# A minibinder against a DUF2249 protein

The target was a DUF2249 domain-containing protein from Betaproteobacteria. Its site was largely helical, with a hydrophobic patch of methionine, proline and phenylalanine bordered by charged and polar side chains.

Target sequence: MNATTIDRIVVPTVPREQRHATIFARFDALAVGGAFEILNDHDPMPLYFQFDQLRAGQFTWDYLQRGPEEFLVRIGRTRAGAAAGAVENCGDDSTSGCACSGT

The starting design was a 90-residue minibinder: LLFSEKDYDRIFELLKEAAPKYLVFRRDEKEENEIIFMLMPKDLKDEDNGAALLFHKKGGYIEIERYGYEESEEMASILIRVAREVIESR

Predicted structure:
């Protein structure tokens, strides 16, 4: 058996309304140092910004394949951080879109 | 089209003013020579909803990407309008 057993979510096979919750639940279940992959039919750019917003400093994002028809991204957990959080941190600013509440 | 860092900063500021109901992001992709501006709904419940404006530095061209369904058309319109305003003010 020459295949690595990699946890992979094939995003188009997940019902659209479940995709966000499925992906973030999988990330939150990772041990520090763990990783999983997502396979998508387009660049999952909105998801990257959601991780940057919701899990800043806690994740890695690496394109293993960057199109043109399949996008494979490895998402790793670099440290334990805040629990699965809401986005209210940016909402407290109330200016234009999120500039993120960090420092 | 040739854009400077001042143009990118201005686009980001204008997007924040023009899109108070959306989240506004900027990402510099050095490996791809791109600057990305993204609008997304504030509730972040849909992993694939938003619109992006991509500046390809080496080619000197702009690209618009739409994510999700009909909701992204408003976001794309805002991105296009702000980009045009900055281009025309130069």

All structures and binding outcomes described here came from computation, with nothing measured experimentally.

In the starting model, the binder's sheet covered target Met45, Pro46 and Phe49, while the loop between its second and third strands lay against target Arg19, His20, Leu47 and Gln50. A script chose the changes, always in the binder, and made each mutant from the best design so far, called the parent sequence.

## The loop and its surroundings

The first mutant changed Tyr22 to Asn and Lys42 to Ile, at loop positions with no stable target contact. Predicted binding under these changes was impaired. The complex could not be modelled reliably, so the contacts offered no explanation.

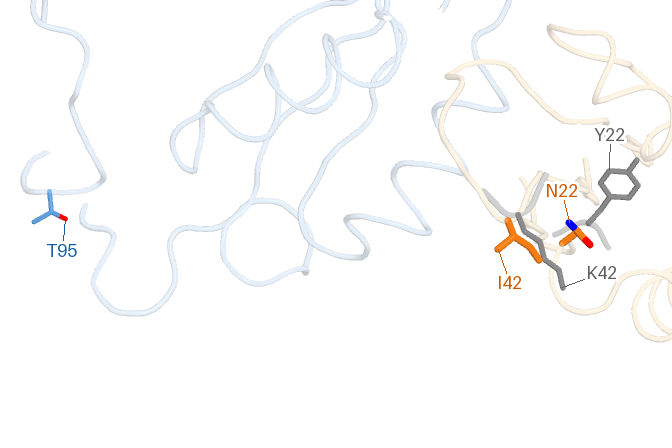
Tyr22 to Asn and Lys42 to Ile with target Thr95, showing old side chains in gray, new ones in orange and the target's in blue. Dashes in these pictures mark polar contacts in a single prediction; the text follows the consensus of the predictions, so the two can differ.

Next came Lys42 to Arg with Leu54 to Val, where the third-strand leucine had grazed target Met45. The pair probably made no difference to predicted binding. The binder shifted and neither new residue held a contact, suggesting that the leucine's light touch mattered little.

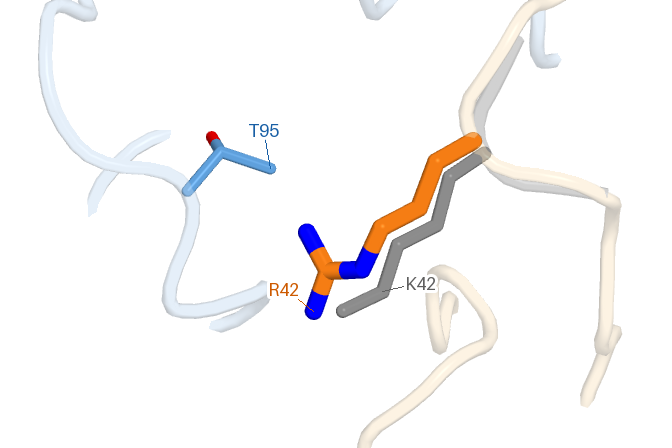
Lys42 to Arg, with target Thr95.

Lys45 to Ser and Glu47 to Ile both lay in the loop. The lysine had brushed target His20; the glutamate had rested against target Arg19, His20 and Leu47, with a backbone hydrogen bond to that leucine. In this binder, the changes boosted predicted binding, and the mutant became the parent sequence. Ile47 kept those neighbours without the hydrogen bond, and Ser45 still brushed His20. As the binder shifted, its Leu44 backbone bonded to target Gln50, and its Asp48 met target Arg16 and formed a salt bridge with Arg19. The branched, nonpolar isoleucine may have seated the loop better, though the serine could have contributed.

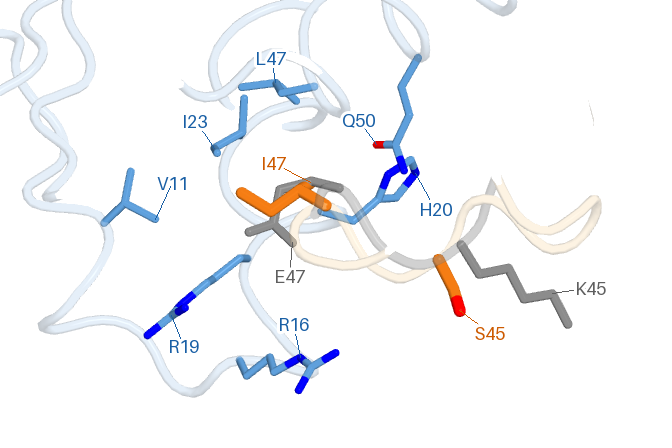
Glu47 to Ile and Lys45 to Ser, with target Arg16, Arg19, His20 and Leu47.

Val24 to Asp altered a first-strand residue without target contact, and Asn49 to Trp a loop residue that skimmed target Arg16 and Pro46. Against the target, this variant was predicted to perform far worse than the parent sequence. Trp49 leaned on Arg16, but the binder moved, its Asp48 lost packing there, and its Glu29 lost a salt bridge to target Arg66. Either the bulky ring or the new charge might have been responsible.

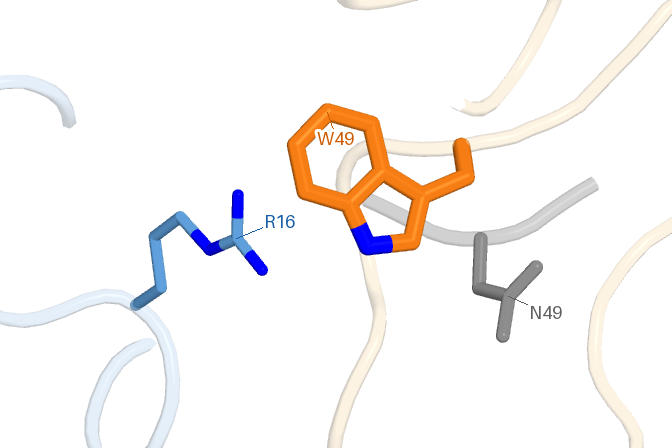
Asn49 to Trp, with target Arg16.

Ala19 to Leu, at a position without steady contact, accompanied Asp48 to Tyr, which replaced a partner of target Arg16, Arg19 and His42. In the predictions, this variant performed on par with the parent sequence, which was retained. In a shifted pose, Tyr48 hydrogen-bonded to target Asn40 and lay against His42 and Pro44, while Leu19 reached target Cys100 and Ser101. New contacts apparently offset the lost ones.

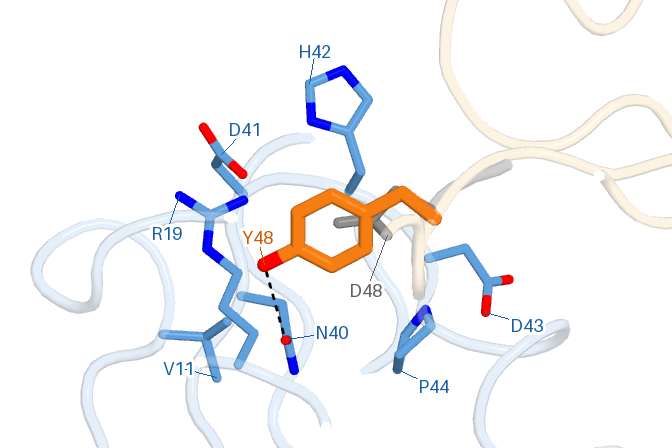
Asp48 to Tyr, with the old binder overlaid on the new pose beside target Arg19, Asn40, His42 and Pro44.

Ile47 to Asp and Asn49 to Tyr replaced the residue against target Arg19, His20 and Leu47 and the one skimming Arg16 and Pro46. Computed binding was severely impaired. Both new residues made only glancing contacts, and binder Asp46 and Asp48 lost interactions with target Arg16. A short, charged side chain probably could not replace the isoleucine's packing, although the tyrosine may also have displaced the loop.

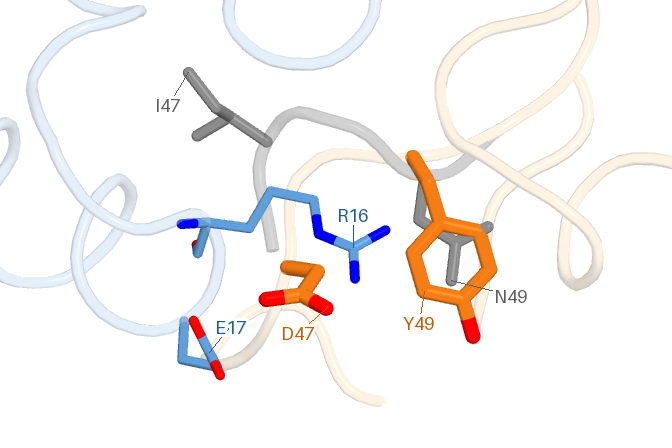
Ile47 to Asp and Asn49 to Tyr, with the old binder overlaid on the new pose beside target Arg16 and Glu17.

## The sheet face and adjoining loop

Leu23 to Asn and Glu34 to Trp were both strand changes; the leucine had no steady partner, and the glutamate just reached target Arg66. They probably left predicted binding unchanged and were not kept. Trp34 lay against Arg66, but binder Met40 lost contact with target Phe49, perhaps an even trade.

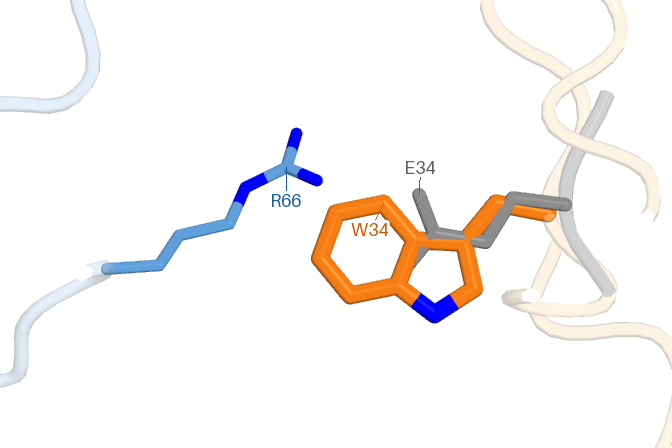
Glu34 to Trp, with target Arg66.

Glu17 to Leu, at a noncontacting position in the first helix, came with Ile47 to Glu, restoring the original residue beside target Arg19, His20 and Leu47. In this binder, the pair reduced predicted binding. The backbone bond to Leu47 returned, but binder Asp48 lost its packing against target Arg16 and its salt bridge to Arg19. With Ser45 still present, this pointed to isoleucine behind the earlier gain, though the helix change clouded the comparison.

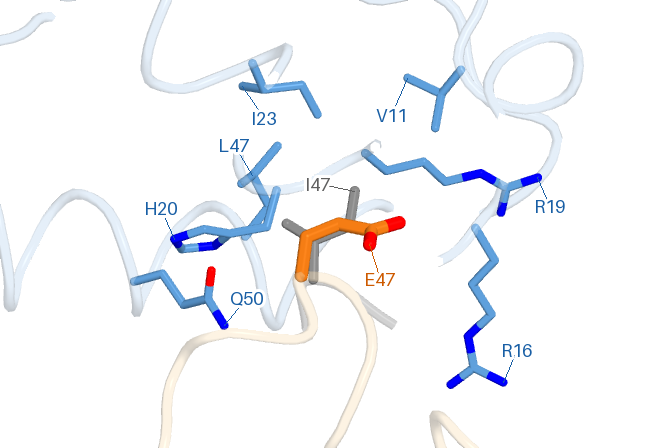
Ile47 to Glu, with target Arg16, Arg19, His20 and Leu47.

Lys42 to Tyr replaced a residue now grazing target Ser101, and Ile47 to Leu placed an isomer at the same loop contact. This variant was expected to perform far worse than the parent sequence. Binder Leu47 kept the isoleucine's neighbours, Tyr42 had no stable partner, and Asp48 lost packing against target Arg16. Side-chain branching may have mattered, but these small differences hardly explained so large a drop.

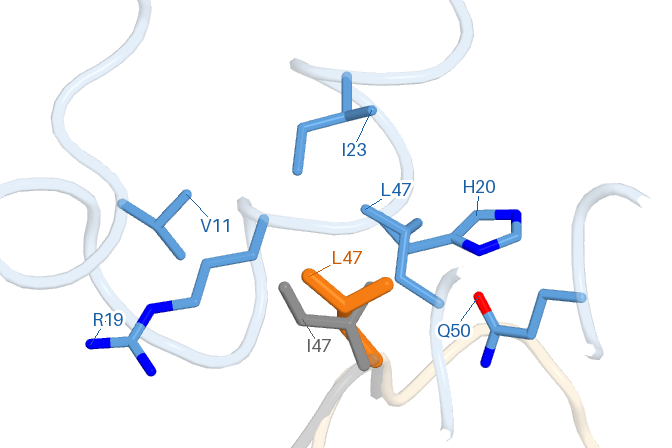
Ile47 to Leu, with target Arg19, His20, Ile23 and Leu47.

Glu17 to Thr, away from the contacts, was paired with Ala52 to Thr, where the third strand lightly met target Met45. The variant performed worse than the parent sequence in the calculations. Thr52 made no closer contact, while binder Leu54 lost Met45 and the Asp48 backbone lost its bond to target Arg16. The larger threonine may have disturbed the local fit.

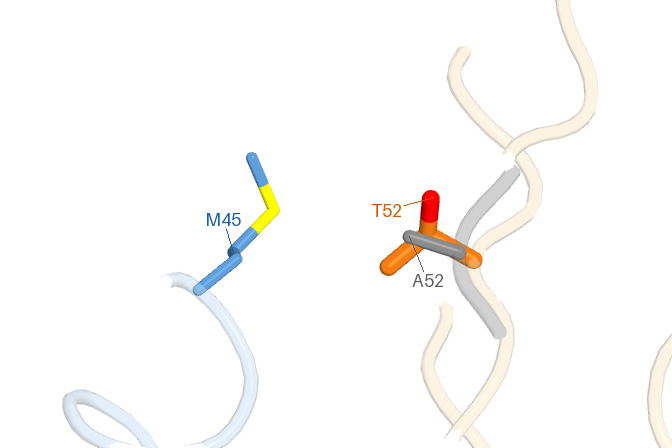
Ala52 to Thr, with target Met45.

Tyr22 to Leu changed a residue with no lasting contact, and Met38 to Leu one that covered target Met45, Pro46 and Phe49. Modelled binding under these changes was impaired. Leu38 touched the same residues, leaving the cause unclear. Flexible methionine may have fitted better, but both mutants lacking Tyr22 had fared poorly.

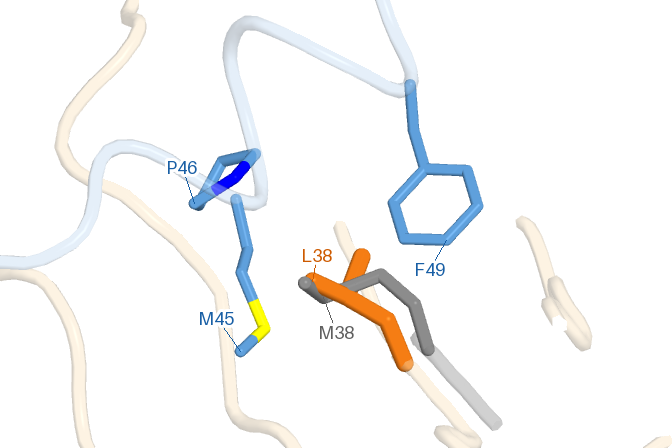
Met38 to Leu, with target Met45, Pro46 and Phe49.

Ser45 to Gln and Ile47 to Pro altered the light contact with target His20 and the packing against Arg19, His20 and Leu47. Together they probably weakened binding, as modelled. Proline retained those neighbours and glutamine brushed target His20 and Gln50, but the binder's Asp46 backbone lost its bond to Gln50. Proline's ring may have constrained the loop unfavorably.

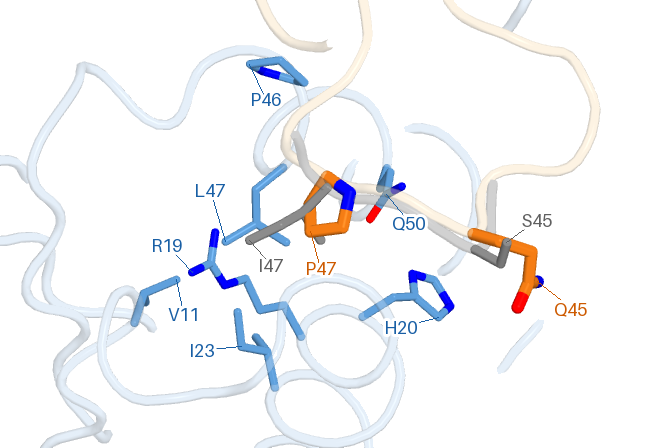
Ile47 to Pro and Ser45 to Gln, with target Arg19, His20, Leu47 and Gln50.

Asp48 to Ser removed the carboxylate beside target Arg16, Arg19 and His42, while Tyr67 to His changed the fourth-strand ring over target His42, Met45 and Pro46. In this binder, they sharply reduced predicted binding. The pose shifted, with Ser48 bonding to target Asn40 and His67 to the target Asp43 backbone. These bonds apparently could not replace the charge pairing and packing that were lost.

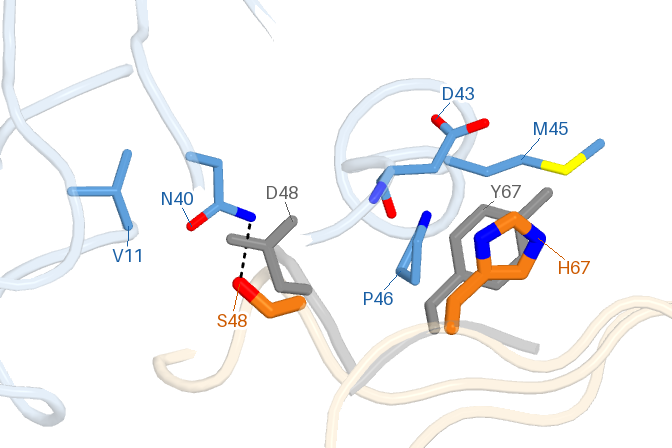
Tyr67 to His and Asp48 to Ser, with the old binder overlaid on the new pose beside target Asn40, Asp43, Met45 and Pro46.

Arg27 to Leu replaced a residue lying along target Tyr48 and Phe49, and Asp48 to Trp again removed the partner of target Arg19. This variant was predicted to perform far worse than the parent sequence. No dependable pose emerged, so the effects of shortening one side chain and enlarging the other could not be traced.

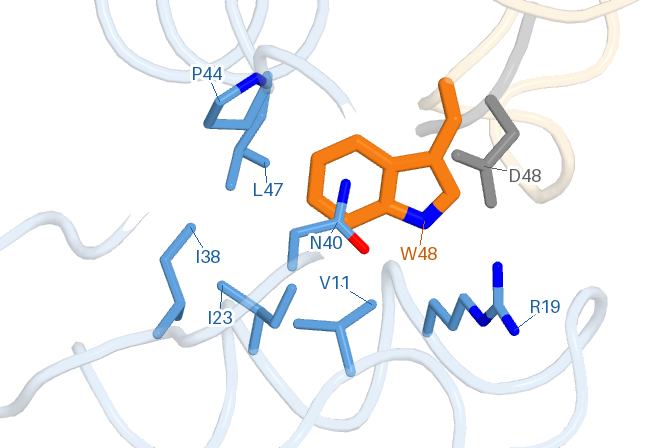
Asp48 to Trp, with target Arg19, Asn40, Pro44 and Leu47.

Glu17 to Thr, outside the interface, recurred with Tyr67 to Trp over target His42, Met45 and Pro46. The variant performed worse than the parent sequence in the predictions. Trp67 kept the same partners, so the contacts gave no reason. Since every mutant at binder position 17 had fared worse, the larger ring could not be blamed alone.

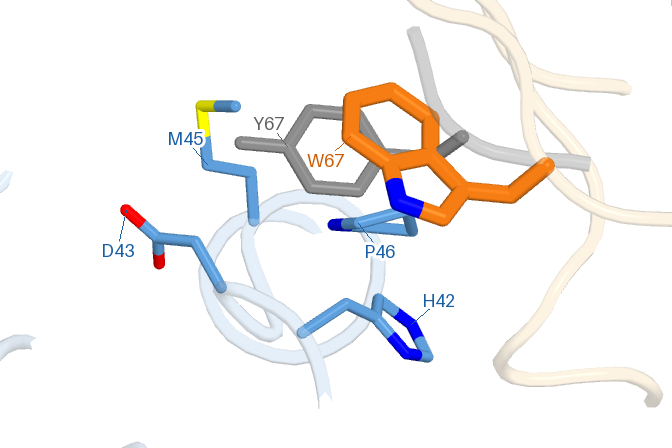
Tyr67 to Trp, with target His42, Asp43, Met45 and Pro46.

## The rim and the hydrophobic patch

Glu32 to Met changed a loop residue just touching target Arg66, and Glu65 to Arg a fourth-strand residue with no steady partner. Predicted binding was improved, and both changes entered the parent sequence. Met32 lay against Arg66 and Arg65 formed a salt bridge with target Asp43, although binder Glu29 lost its bridge to Arg66. The new charge pair and nonpolar contact plausibly outweighed that loss.

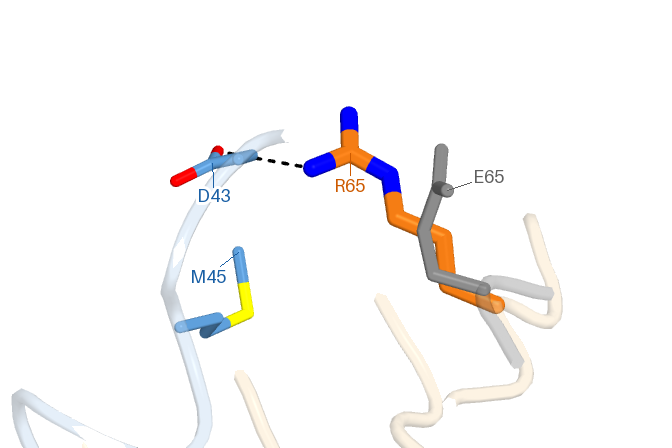
Glu65 to Arg, with target Asp43 and Met45.

Glu29 to Arg and Ala52 to Arg replaced residues lightly touching target Arg66 and Met45, respectively. The pair probably impaired binding, by the calculations. Arg29 bonded to target Tyr63 and Asp43 but sat near the like-charged Arg66, and binder Arg65 lost its salt bridge. Arg52 still only grazed Met45. Repulsion and competition for Asp43 were likely costs.

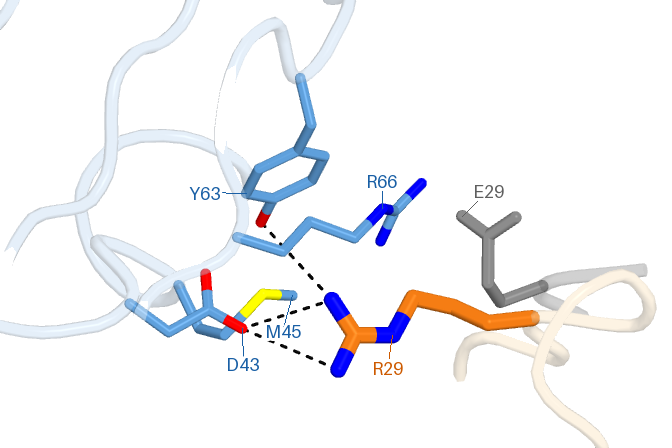
Glu29 to Arg, with target Asp43, Met45, Tyr63 and Arg66.

Met40 to Leu changed a residue against target Pro46, Phe49 and Gln50, and Asn49 to Leu one skimming target Arg16 and Pro46. In this binder, the changes boosted predicted binding and were kept. Leu40 still covered Pro46 and Phe49, while Leu49 remained peripheral. Binder Glu71 gained a salt bridge to target Arg16 as the Asp48 backbone lost its bond there. A subtle repacking may have helped, but neither leucine was tested alone.

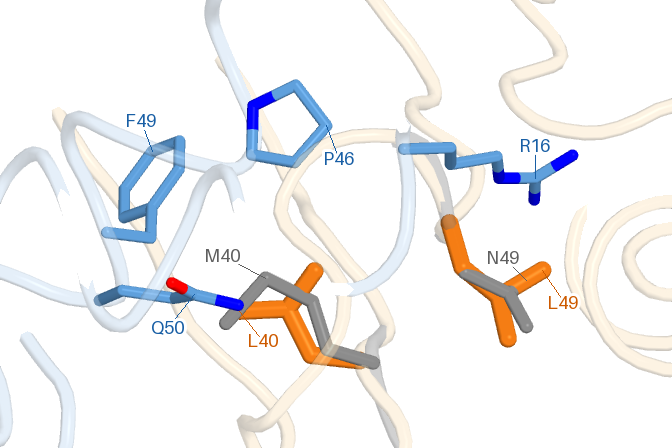
Met40 to Leu and Asn49 to Leu, with target Arg16, Pro46, Phe49 and Gln50.

## The whole interface

The best design combined Glu32 to Met, Met40 to Leu, Lys45 to Ser, Glu47 to Ile, Asn49 to Leu and Glu65 to Arg. It was predicted to bind far better than the start, with a confidently modelled interface.

Final sequence: LLFSEKDYDRIFELLKEAAPKYLVFRRDEKEMNEIIFMLLPKDLSDIDLGAALLFHKKGGYIEIRRYGYEESEEMASILIRVAREVIESR

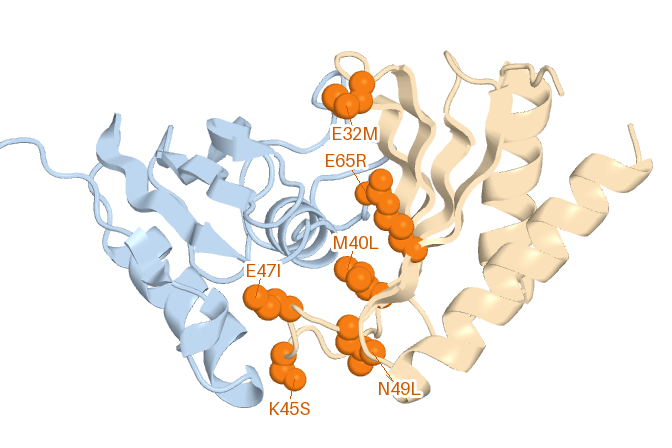
The final complex, with the target pale blue, the binder pale orange and side chains differing from the start as orange spheres.

The predictions favored a nonpolar sheet face over target Met45, Pro46 and Phe49, supplied by binder Phe25, Ile36, Met38, Leu40 and Tyr67, with Arg27 alongside. In the binder's loop, they favored Leu44 against target Gln50, Gln53 and Leu54, backbone hydrogen bonds to target His20 and Gln50, and isoleucine at position 47. Around the rim they preferred complementary charges: binder Asp46 and Glu71 for target Arg16, Asp48 for target Arg19, and Arg65 for target Asp43, with nonpolar Met32 along target Arg66.

Because changes came in pairs, the warnings were tentative. The predictions disfavored mutants with acidic residues, proline or even leucine at binder position 47, aromatics at 49, larger residues at 52, replacements for Met38 or Tyr67, or a positive charge beside target Arg66. Losing binder Asp48 was tolerated only in the tyrosine mutant, where other contacts appeared to compensate.